The surface covered by this nanobody combines helical side chains, many of them hydrophobic, with an aspartate-rich loop and a second loop near the C-terminus. It belongs to a transposon-transfer assisting protein from Bacillota.

Target sequence, possibly a single domain: MNNVPFTIEEENLICIYHKHDRRRTIAAISDALPDMDADMRPLAEQTIHKLHNITDAAFEETQFTMTLSDAE

Starting nanobody: EVQLLESGGGEVQPGGSLRLSCAASGFTLSISIVSWYRQAPGKQREWVSTIFPLGRTLYAESVKGRFTISRDNAKNTLYLQMSSLRAEDTAVYYCAKARGLSDDVYDEENYAYWGQGTLVTVKP

Here is the predicted structure of the unmutated complex.
């Protein structure tokens, strides 16, 4: 069982663009791609790829939490 | 191409205020981890403040209550409002954009892009 399909950075990105469902979230990230720099774009593309490879039910069951390693 | 351009530095009396600006282009500030750093003469560059994509802010203990980081998403511009300035705040101030979304904000190596800096001098 894949218990954590997204990295911390991918979850953070999903949190930033989160909509009510998987498809709207994919669309939001995709629409933002032209405005992303060379470091952010590969992260976003991988995140979109992973979102395509899960079900709508899996998306709705996942608690996406913004995690920052140095948050104080 | 990514650019960060600081402005607003200058000379000020102790207890005074300044607002620094960092105009960003080539990326969207509101979805990035962006920070202010400063470097006093003869010292290592040190972290001052960070703003995160969802609006959370962090401050170095030495500036808490005196400095406020903010951004204007329409202008893609980062700000540092400095008040109650002290001699120890004299430094070149830099804005910086983190490479990713989970980097250690205190580690300079995690910042992919840096501005040229703007000098703040608090007179003795």
């Amino acid at each position: 069982m894949n218990n954590v399909p997204f990295t911390i950075e991918e979850e953070n990105l999903i949190c930033i663009y989160h909509k009510h469902d998987r498809r709207r979230t994919i669309a939001a990230i995709s629409d933002a791609l032209p405005d992303m720099d060379a470091d952010m774009r590969p992260l976003a593309e991988q995140t979109i790829h992973k979102l395509h490879n899960i079900t709508d039910a899996a998306f709705e069951e996942t608690q996406f939490t913004m995690t920052l390693s140095d948050a104080e | 191409e990514v650019q960060l351009l600081e402005s607003g530095g200058g000379e000020v009396q102790p207890g005074g205020s300044l607002r620094l600006s960092c105009a960003a282009s080539g990326f969207t500030l509101s979805i990035s981890i962006v920070s202010w750093y400063r470097q006093a003469p003869g010292k290592q560059r040190e972290w001052v403040s960070t703003i995160f994509p969802l609006g959370r802010t962090l401050y170095a203990e030495s500036v808490k209550g005196r400095f406020t980081i903010s951004r204007d998403n329409a202008k893609n511009t980062l700000y540092l409002q400095m008040s109650s300035l002290r001699a120890e705040d004299t430094a070149v101030y830099y804005c910086a954009k983190a490479r990713g979304l989970s980097d250690d904000v205190y580690d300079e190596e995690n910042y992919a892009y840096w501005g040229q800096g703007t000098l703040v001098t608090v007179k003795p």

Every structure and outcome here reflects a prediction model's reading of the interface rather than an experiment. Numbering is sequential along each chain, with no antibody scheme. Each round mutated the reference, meaning the best binder design so far.

In round 1, Arg56 to Phe and Leu101 to Asp were strongly disfavored by the calculation. Leu101, in CDR3, had nestled against target Leu13, Ile16, Met40 and Leu43, with backbone hydrogen bonds to Glu9 and Asn12, while Arg56, in CDR2, had no steady partner. The variant could not be placed reliably, plausibly because burying a carboxylate among hydrophobic groups is costly.

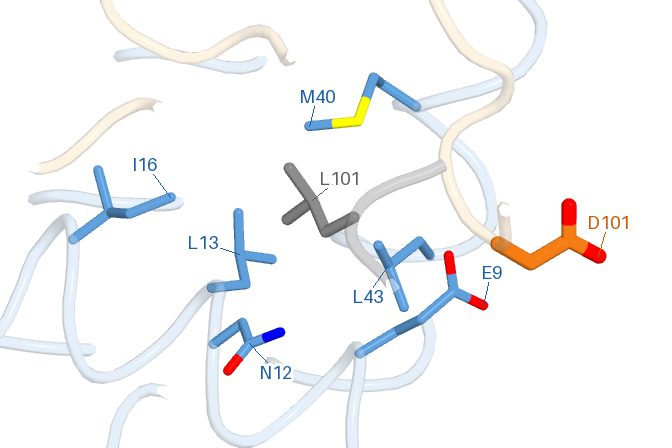
Leu101 to Asp overlaid on the reference pose, with the old side chain gray, the new one orange and target residues, including Leu13 and Met40, blue. Throughout, dashed lines are the polar contacts of just the one model drawn; the text goes by what most predictions agree on, which may be fewer bonds.

Round 2, Gly26 to Leu with Tyr113 to Trp, was expected to give a weaker binder. Gly26, in CDR1, had grazed target Asp37, and Tyr113, in CDR3, had hydrogen-bonded to target Asp39. Losing that hydroxyl may have mattered, but no dependable structure emerged to show it.

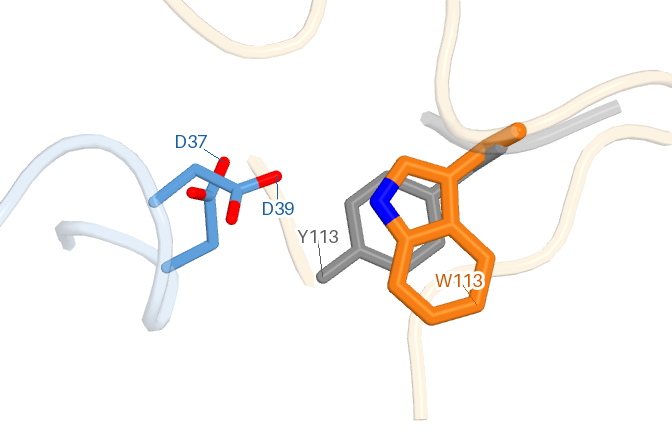
Tyr113 to Trp beside target Asp37 and Asp39.

Round 3 paired Ile31 to Lys with Ser102 to Val, which the calculation heavily disfavored. Ile31, in CDR1, had rested on target Ile16, Tyr17 and Met36. Ser102 had touched target Ile8 and made a backbone hydrogen bond to Ser69. The binding mode became uncertain, perhaps because lysine fitted the hydrophobic patch poorly.

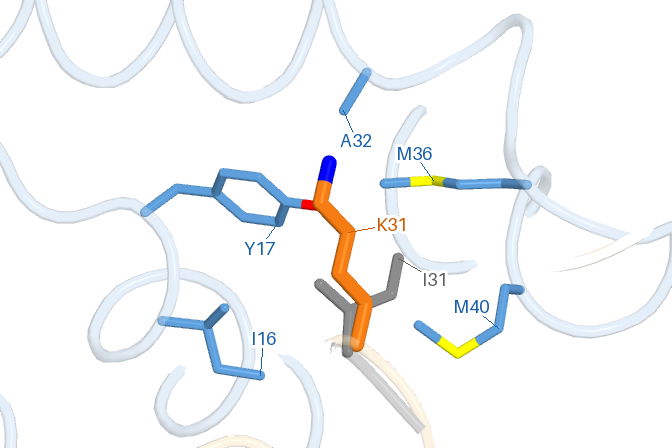
Ile31 to Lys overlaid on the reference pose, near target Ile16, Tyr17 and Met36.

With Ile31 to Trp and Leu101 to Gln, round 4 was expected to yield a much weaker binder. Two aliphatic contacts with the target's helical surface were replaced, one by a bulky ring and one by a polar amide. Either could explain why no convincing complex was found.

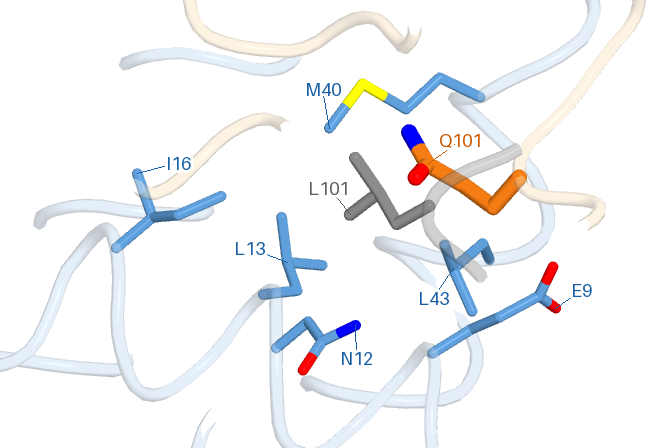
Leu101 to Gln among target Leu13, Ile16, Met40 and Leu43.

Gly26 to Asn and Leu101 to Tyr, in round 5, were sharply disfavored. The model settled on no clear arrangement. Since the glycine had made little contact, the likelier cause was tyrosine's long, flat side chain in a site suited to branched leucine.

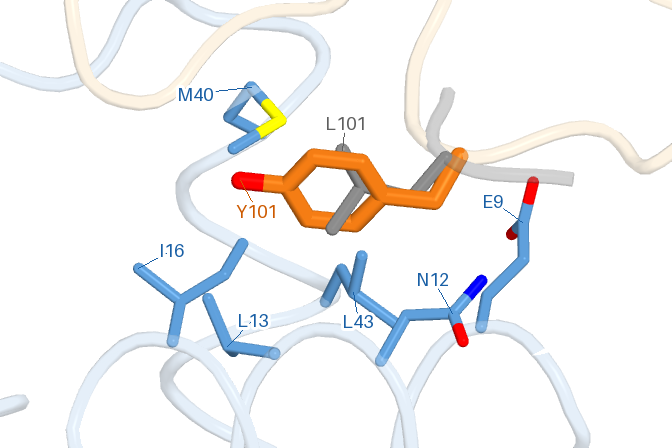
Leu101 to Tyr with target Asn12, Leu13 and Met40.

Round 6 combined Ile31 to Trp with Lys97 to Tyr, and a far weaker binder was predicted. Lys97, in CDR3, had formed a salt bridge with target Asp37, which tyrosine cannot reproduce. Crowding at binder position 31 was also possible, though the modelled placement was too doubtful to judge.

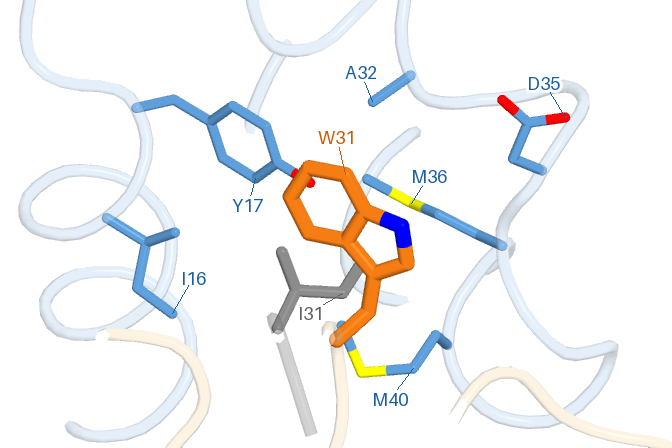
Ile31 to Trp near target Ile16, Tyr17 and Met36.

In round 7, Arg56 to Lys and Leu101 to Arg were strongly disfavored. No reliable complex resulted. The first mutation conserved charge at a position without steady contacts, so suspicion fell on the second, which brought a long, charged group to the hydrophobic site.

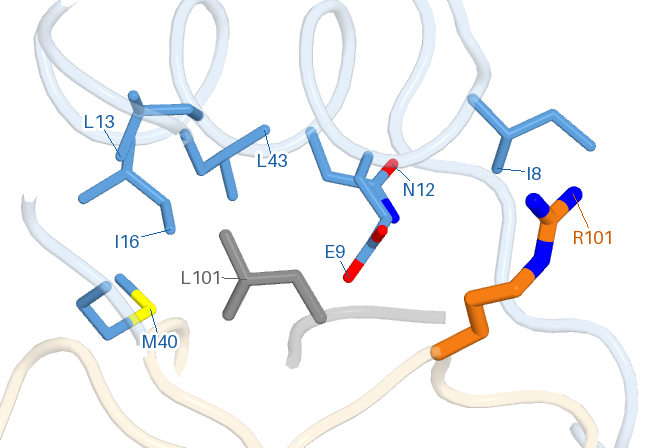
Leu101 to Arg overlaid on the reference pose, among target Glu9, Leu13 and Leu43.

Round 8, Asp103 to Gly with Asp104 to Ser, was favored by the calculation. In CDR3, Asp103 had sat near the like charge of target Glu9, whereas Gly103 made a backbone hydrogen bond to target Ser69. Ser104 only brushed that serine. Elsewhere, binder Arg56 reached target Leu68, and binder Leu54 left target Ile16. Shedding negative charge beside an acidic surface probably helped, and both mutations entered the reference.

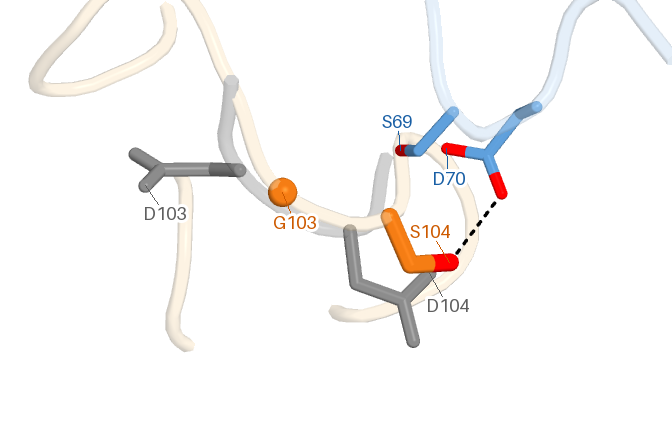
Asp103 to Gly and Asp104 to Ser beside target Ser69 and Asp70.

Ile31 to Val and Lys97 to Asn made round 9's variant a much weaker binder in the prediction. Valine offered less bulk to the patch around target Ile16, and asparagine had no charge for target Asp37. Without a trustworthy structure or a single mutant, their effects could not be separated.

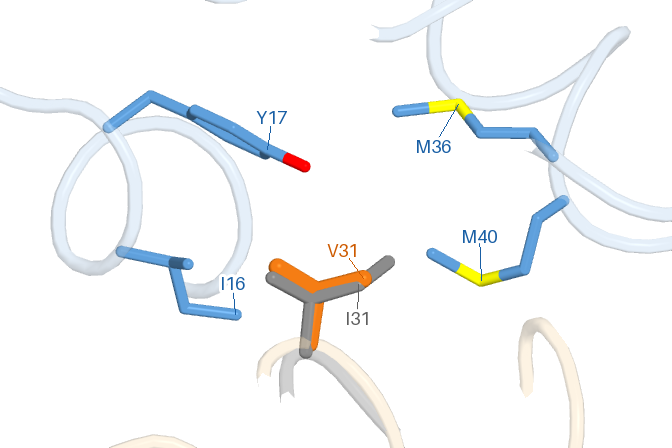
Ile31 to Val overlaid on the reference pose, near target Ile16, Tyr17 and Met36.

Round 10 introduced Phe52 to Tyr and Tyr106 to Arg, giving what was expected to be a stronger binder. The CDR2 ring at position 52 still lay against target Leu68. In CDR3, Arg106 turned a packing contact with target Asp70 into a salt bridge, a plausible benefit on this acidic loop. The pair was carried forward.

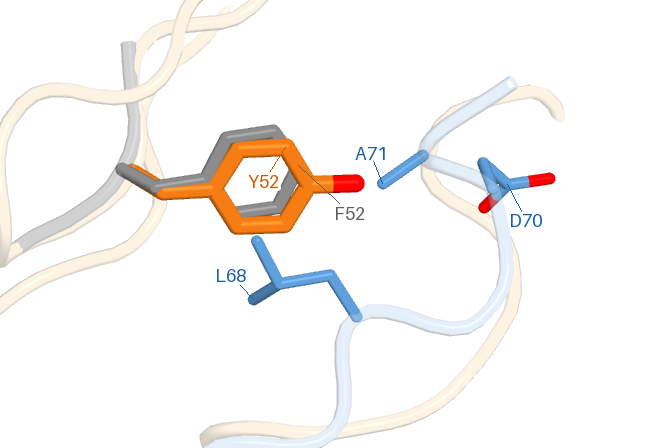
Phe52 to Tyr with target Leu68, Asp70 and Ala71.

Phe27 to Leu and Ser104 to Thr were disfavored in round 11. Leu27 preserved a CDR1 contact with target Asp37. Ser104 had by now acquired a hydrogen bond to target Asp70, while threonine merely leaned on that residue. This loss may have outweighed new contacts, including a hydrogen bond from binder Thr28 to the backbone of target Asp35.

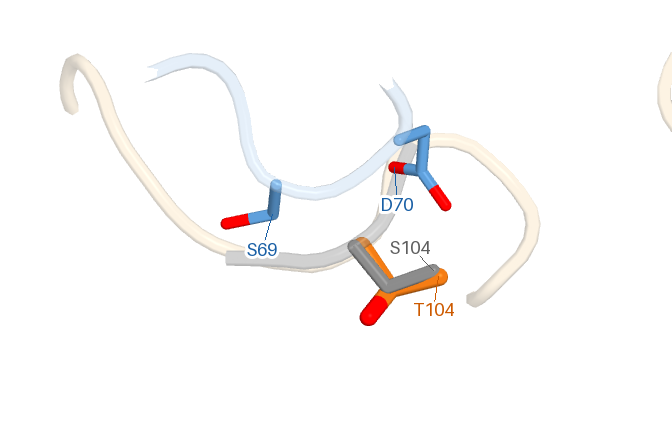
Ser104 to Thr beside target Ser69 and Asp70.

Round 12 brought Pro53 to Phe and Leu54 to Ser, and the calculation favored them. Proline had touched target Ile16 and Met66; the larger ring kept both and added Asn12 and Leu68. Ser54 retained little of leucine's contact with target Met66, and binder Leu101 left target Ile16. However, binder Tyr52 now reached target Ser69 and Ala71, hydrogen-bonding to the serine's backbone. Broader CDR2 coverage probably explained the gain, and this became the reference.

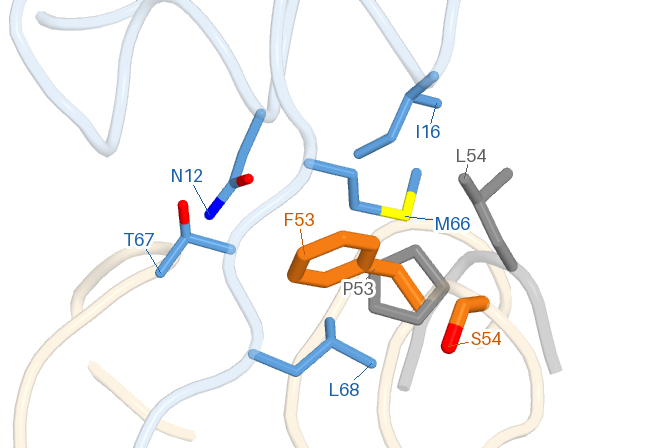
Pro53 to Phe and Leu54 to Ser with target Asn12, Ile16, Met66 and Leu68.

For round 13, Tyr52 to Phe with Ser102 to Arg, much weaker binding was expected. Without its hydroxyl, the ring kept only target Leu68 and lost the bond to Ser69. Arg102 touched target Glu9, as serine had. Binder Ser104 and Val105 lost their hydrogen bonds to target Asp70, and new salt bridges from binder Arg56 and Arg106 apparently did not compensate.

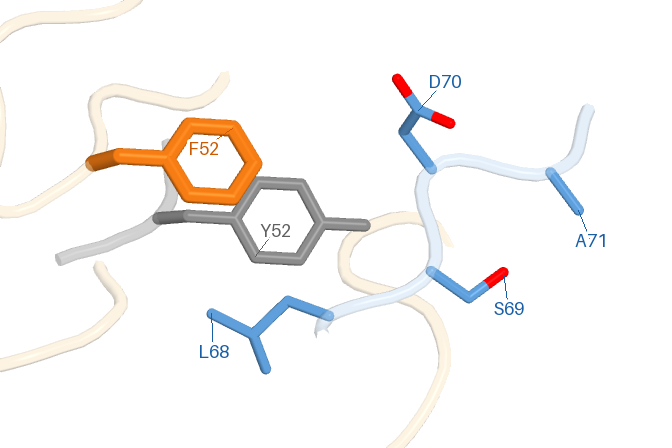
Tyr52 to Phe beside target Leu68, Ser69 and Ala71.

Tyr52 to Leu and Arg56 to Leu, in round 14, were heavily disfavored. Leu52 held only target Leu68, which Leu56 scarcely reached. Both positions lost target Ala71, and binder Leu58 and Val105 stopped packing against target Asp70. The shorter side chains seemed to loosen the hold on the whole loop.

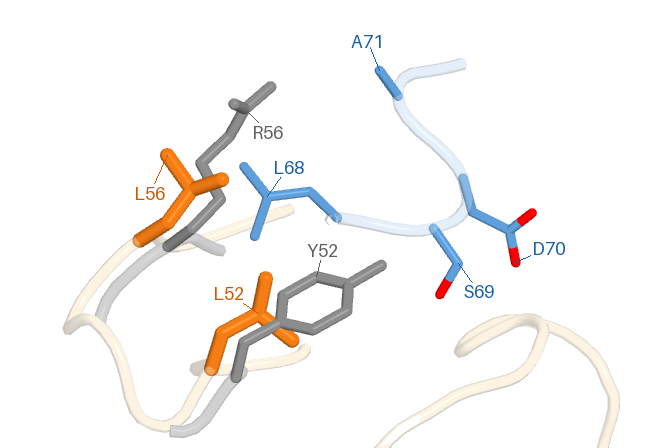
Tyr52 to Leu and Arg56 to Leu along target Leu68 through Ala71.

Round 15, Arg56 to Lys with Ser102 to Phe, left the prediction essentially unchanged. Lysine kept target Leu68 but lost Ala71, while phenylalanine kept target Glu9 and added Ile8, Thr67 and Ser69. Gains and losses may have cancelled, or neither mattered much. The reference stood.

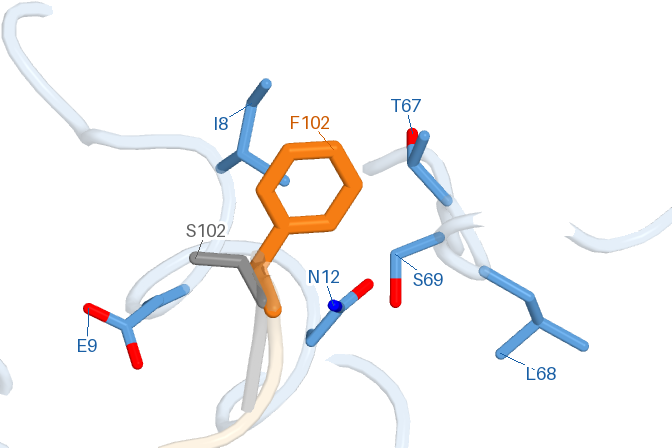
Ser102 to Phe among target Ile8, Glu9, Thr67 and Ser69.

In round 16, Tyr52 to Phe and Ser104 to Asp were expected to make a weaker binder. Phe52 again lacked the bond to target Ser69, and Asp104 replaced a hydrogen bond to target Asp70 with a close approach of like charges. Both probably contributed.

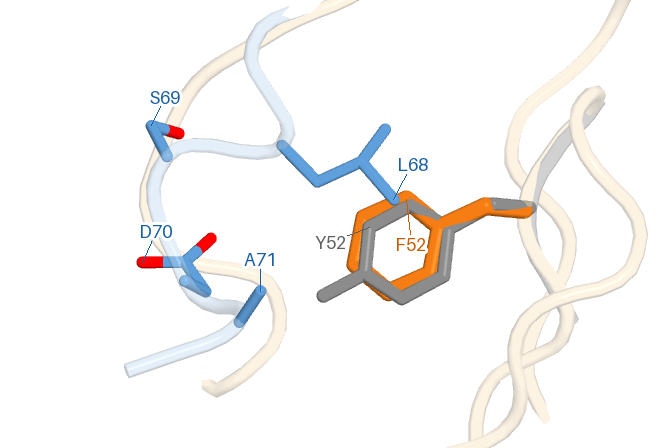
Tyr52 to Phe with target Leu68, Ser69, Asp70 and Ala71.

Round 17 joined Ser54 to Met with Gly103 to Trp, a combination the calculation strongly disfavored. Met54 contacted target Met66, and Trp103 met target Ile8, but glycine's backbone bond to target Ser69 disappeared. CDR2 contacts with target Asp70 and Ala71 went too, suggesting that the added bulk displaced the loop.

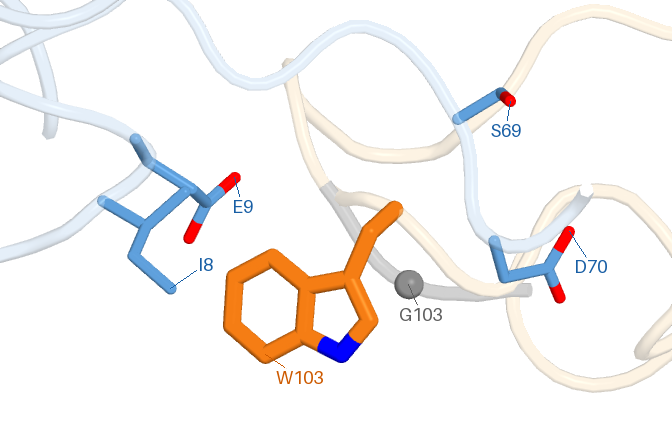
Gly103 to Trp near target Ile8, Glu9, Ser69 and Asp70.

Phe53 to Val and Leu101 to Asn, in round 18, gave a far weaker predicted binder. Valine lacks the reach that had bridged target Ile16 and Leu68, and asparagine is a polar partner for target Leu13, Met40 and Leu43. The nanobody had no well-defined placement, perhaps because both hydrophobic contacts were diminished.

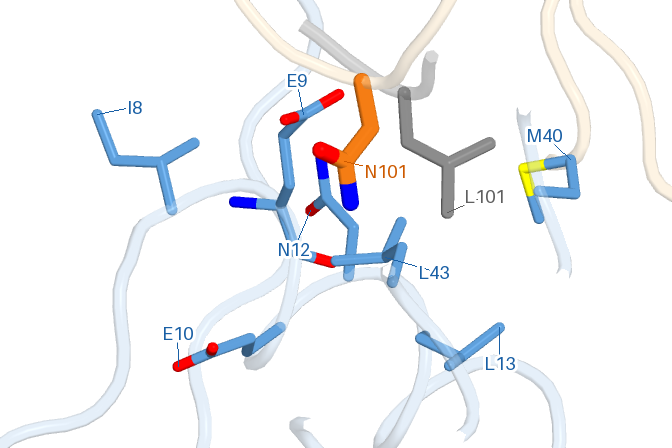
Leu101 to Asn overlaid on the reference pose, among target Leu13, Met40 and Leu43.

The best design overall came from round 12 and was expected to be a much stronger binder than the start. It carried Phe52 to Tyr, Pro53 to Phe, Leu54 to Ser, Asp103 to Gly, Asp104 to Ser and Tyr106 to Arg.

Final nanobody: EVQLLESGGGEVQPGGSLRLSCAASGFTLSISIVSWYRQAPGKQREWVSTIYFSGRTLYAESVKGRFTISRDNAKNTLYLQMSSLRAEDTAVYYCAKARGLSGSVRDEENYAYWGQGTLVTVKP

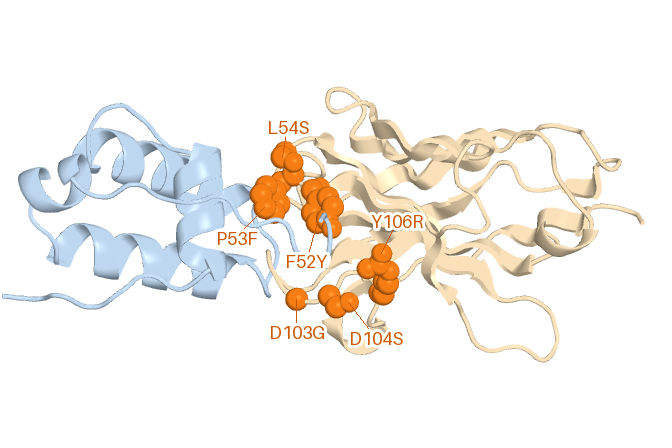
The final complex, with the target pale blue, the binder pale orange and side chains that differ from the start as orange spheres.

Because mutations came in pairs, the lessons for single positions are inferences. Against the target's helices, the predictions favor medium-sized aliphatic side chains at binder Leu101 and Ile31, since every variant altering either fared much worse. They also favor a ring at binder position 53 spanning target Ile16, Met66 and Leu68.

Along the target's C-terminal loop, they favor hydrogen bonds from binder Tyr52 and a compact Gly103 to target Ser69, and from binder Ser104 to target Asp70. Binder Arg106 is less certain, as its salt bridge was absent from the final interface, and position 102 had room for phenylalanine. At the aspartate-rich loop, they favor keeping binder Lys97 opposite target Asp37 and binder Tyr113 opposite target Asp39. The things to avoid are acidic groups near target Glu9 or Asp70, bulk at binder position 103, loss of the Tyr52 hydroxyl, and polar, charged or oversized replacements for the two aliphatic anchors.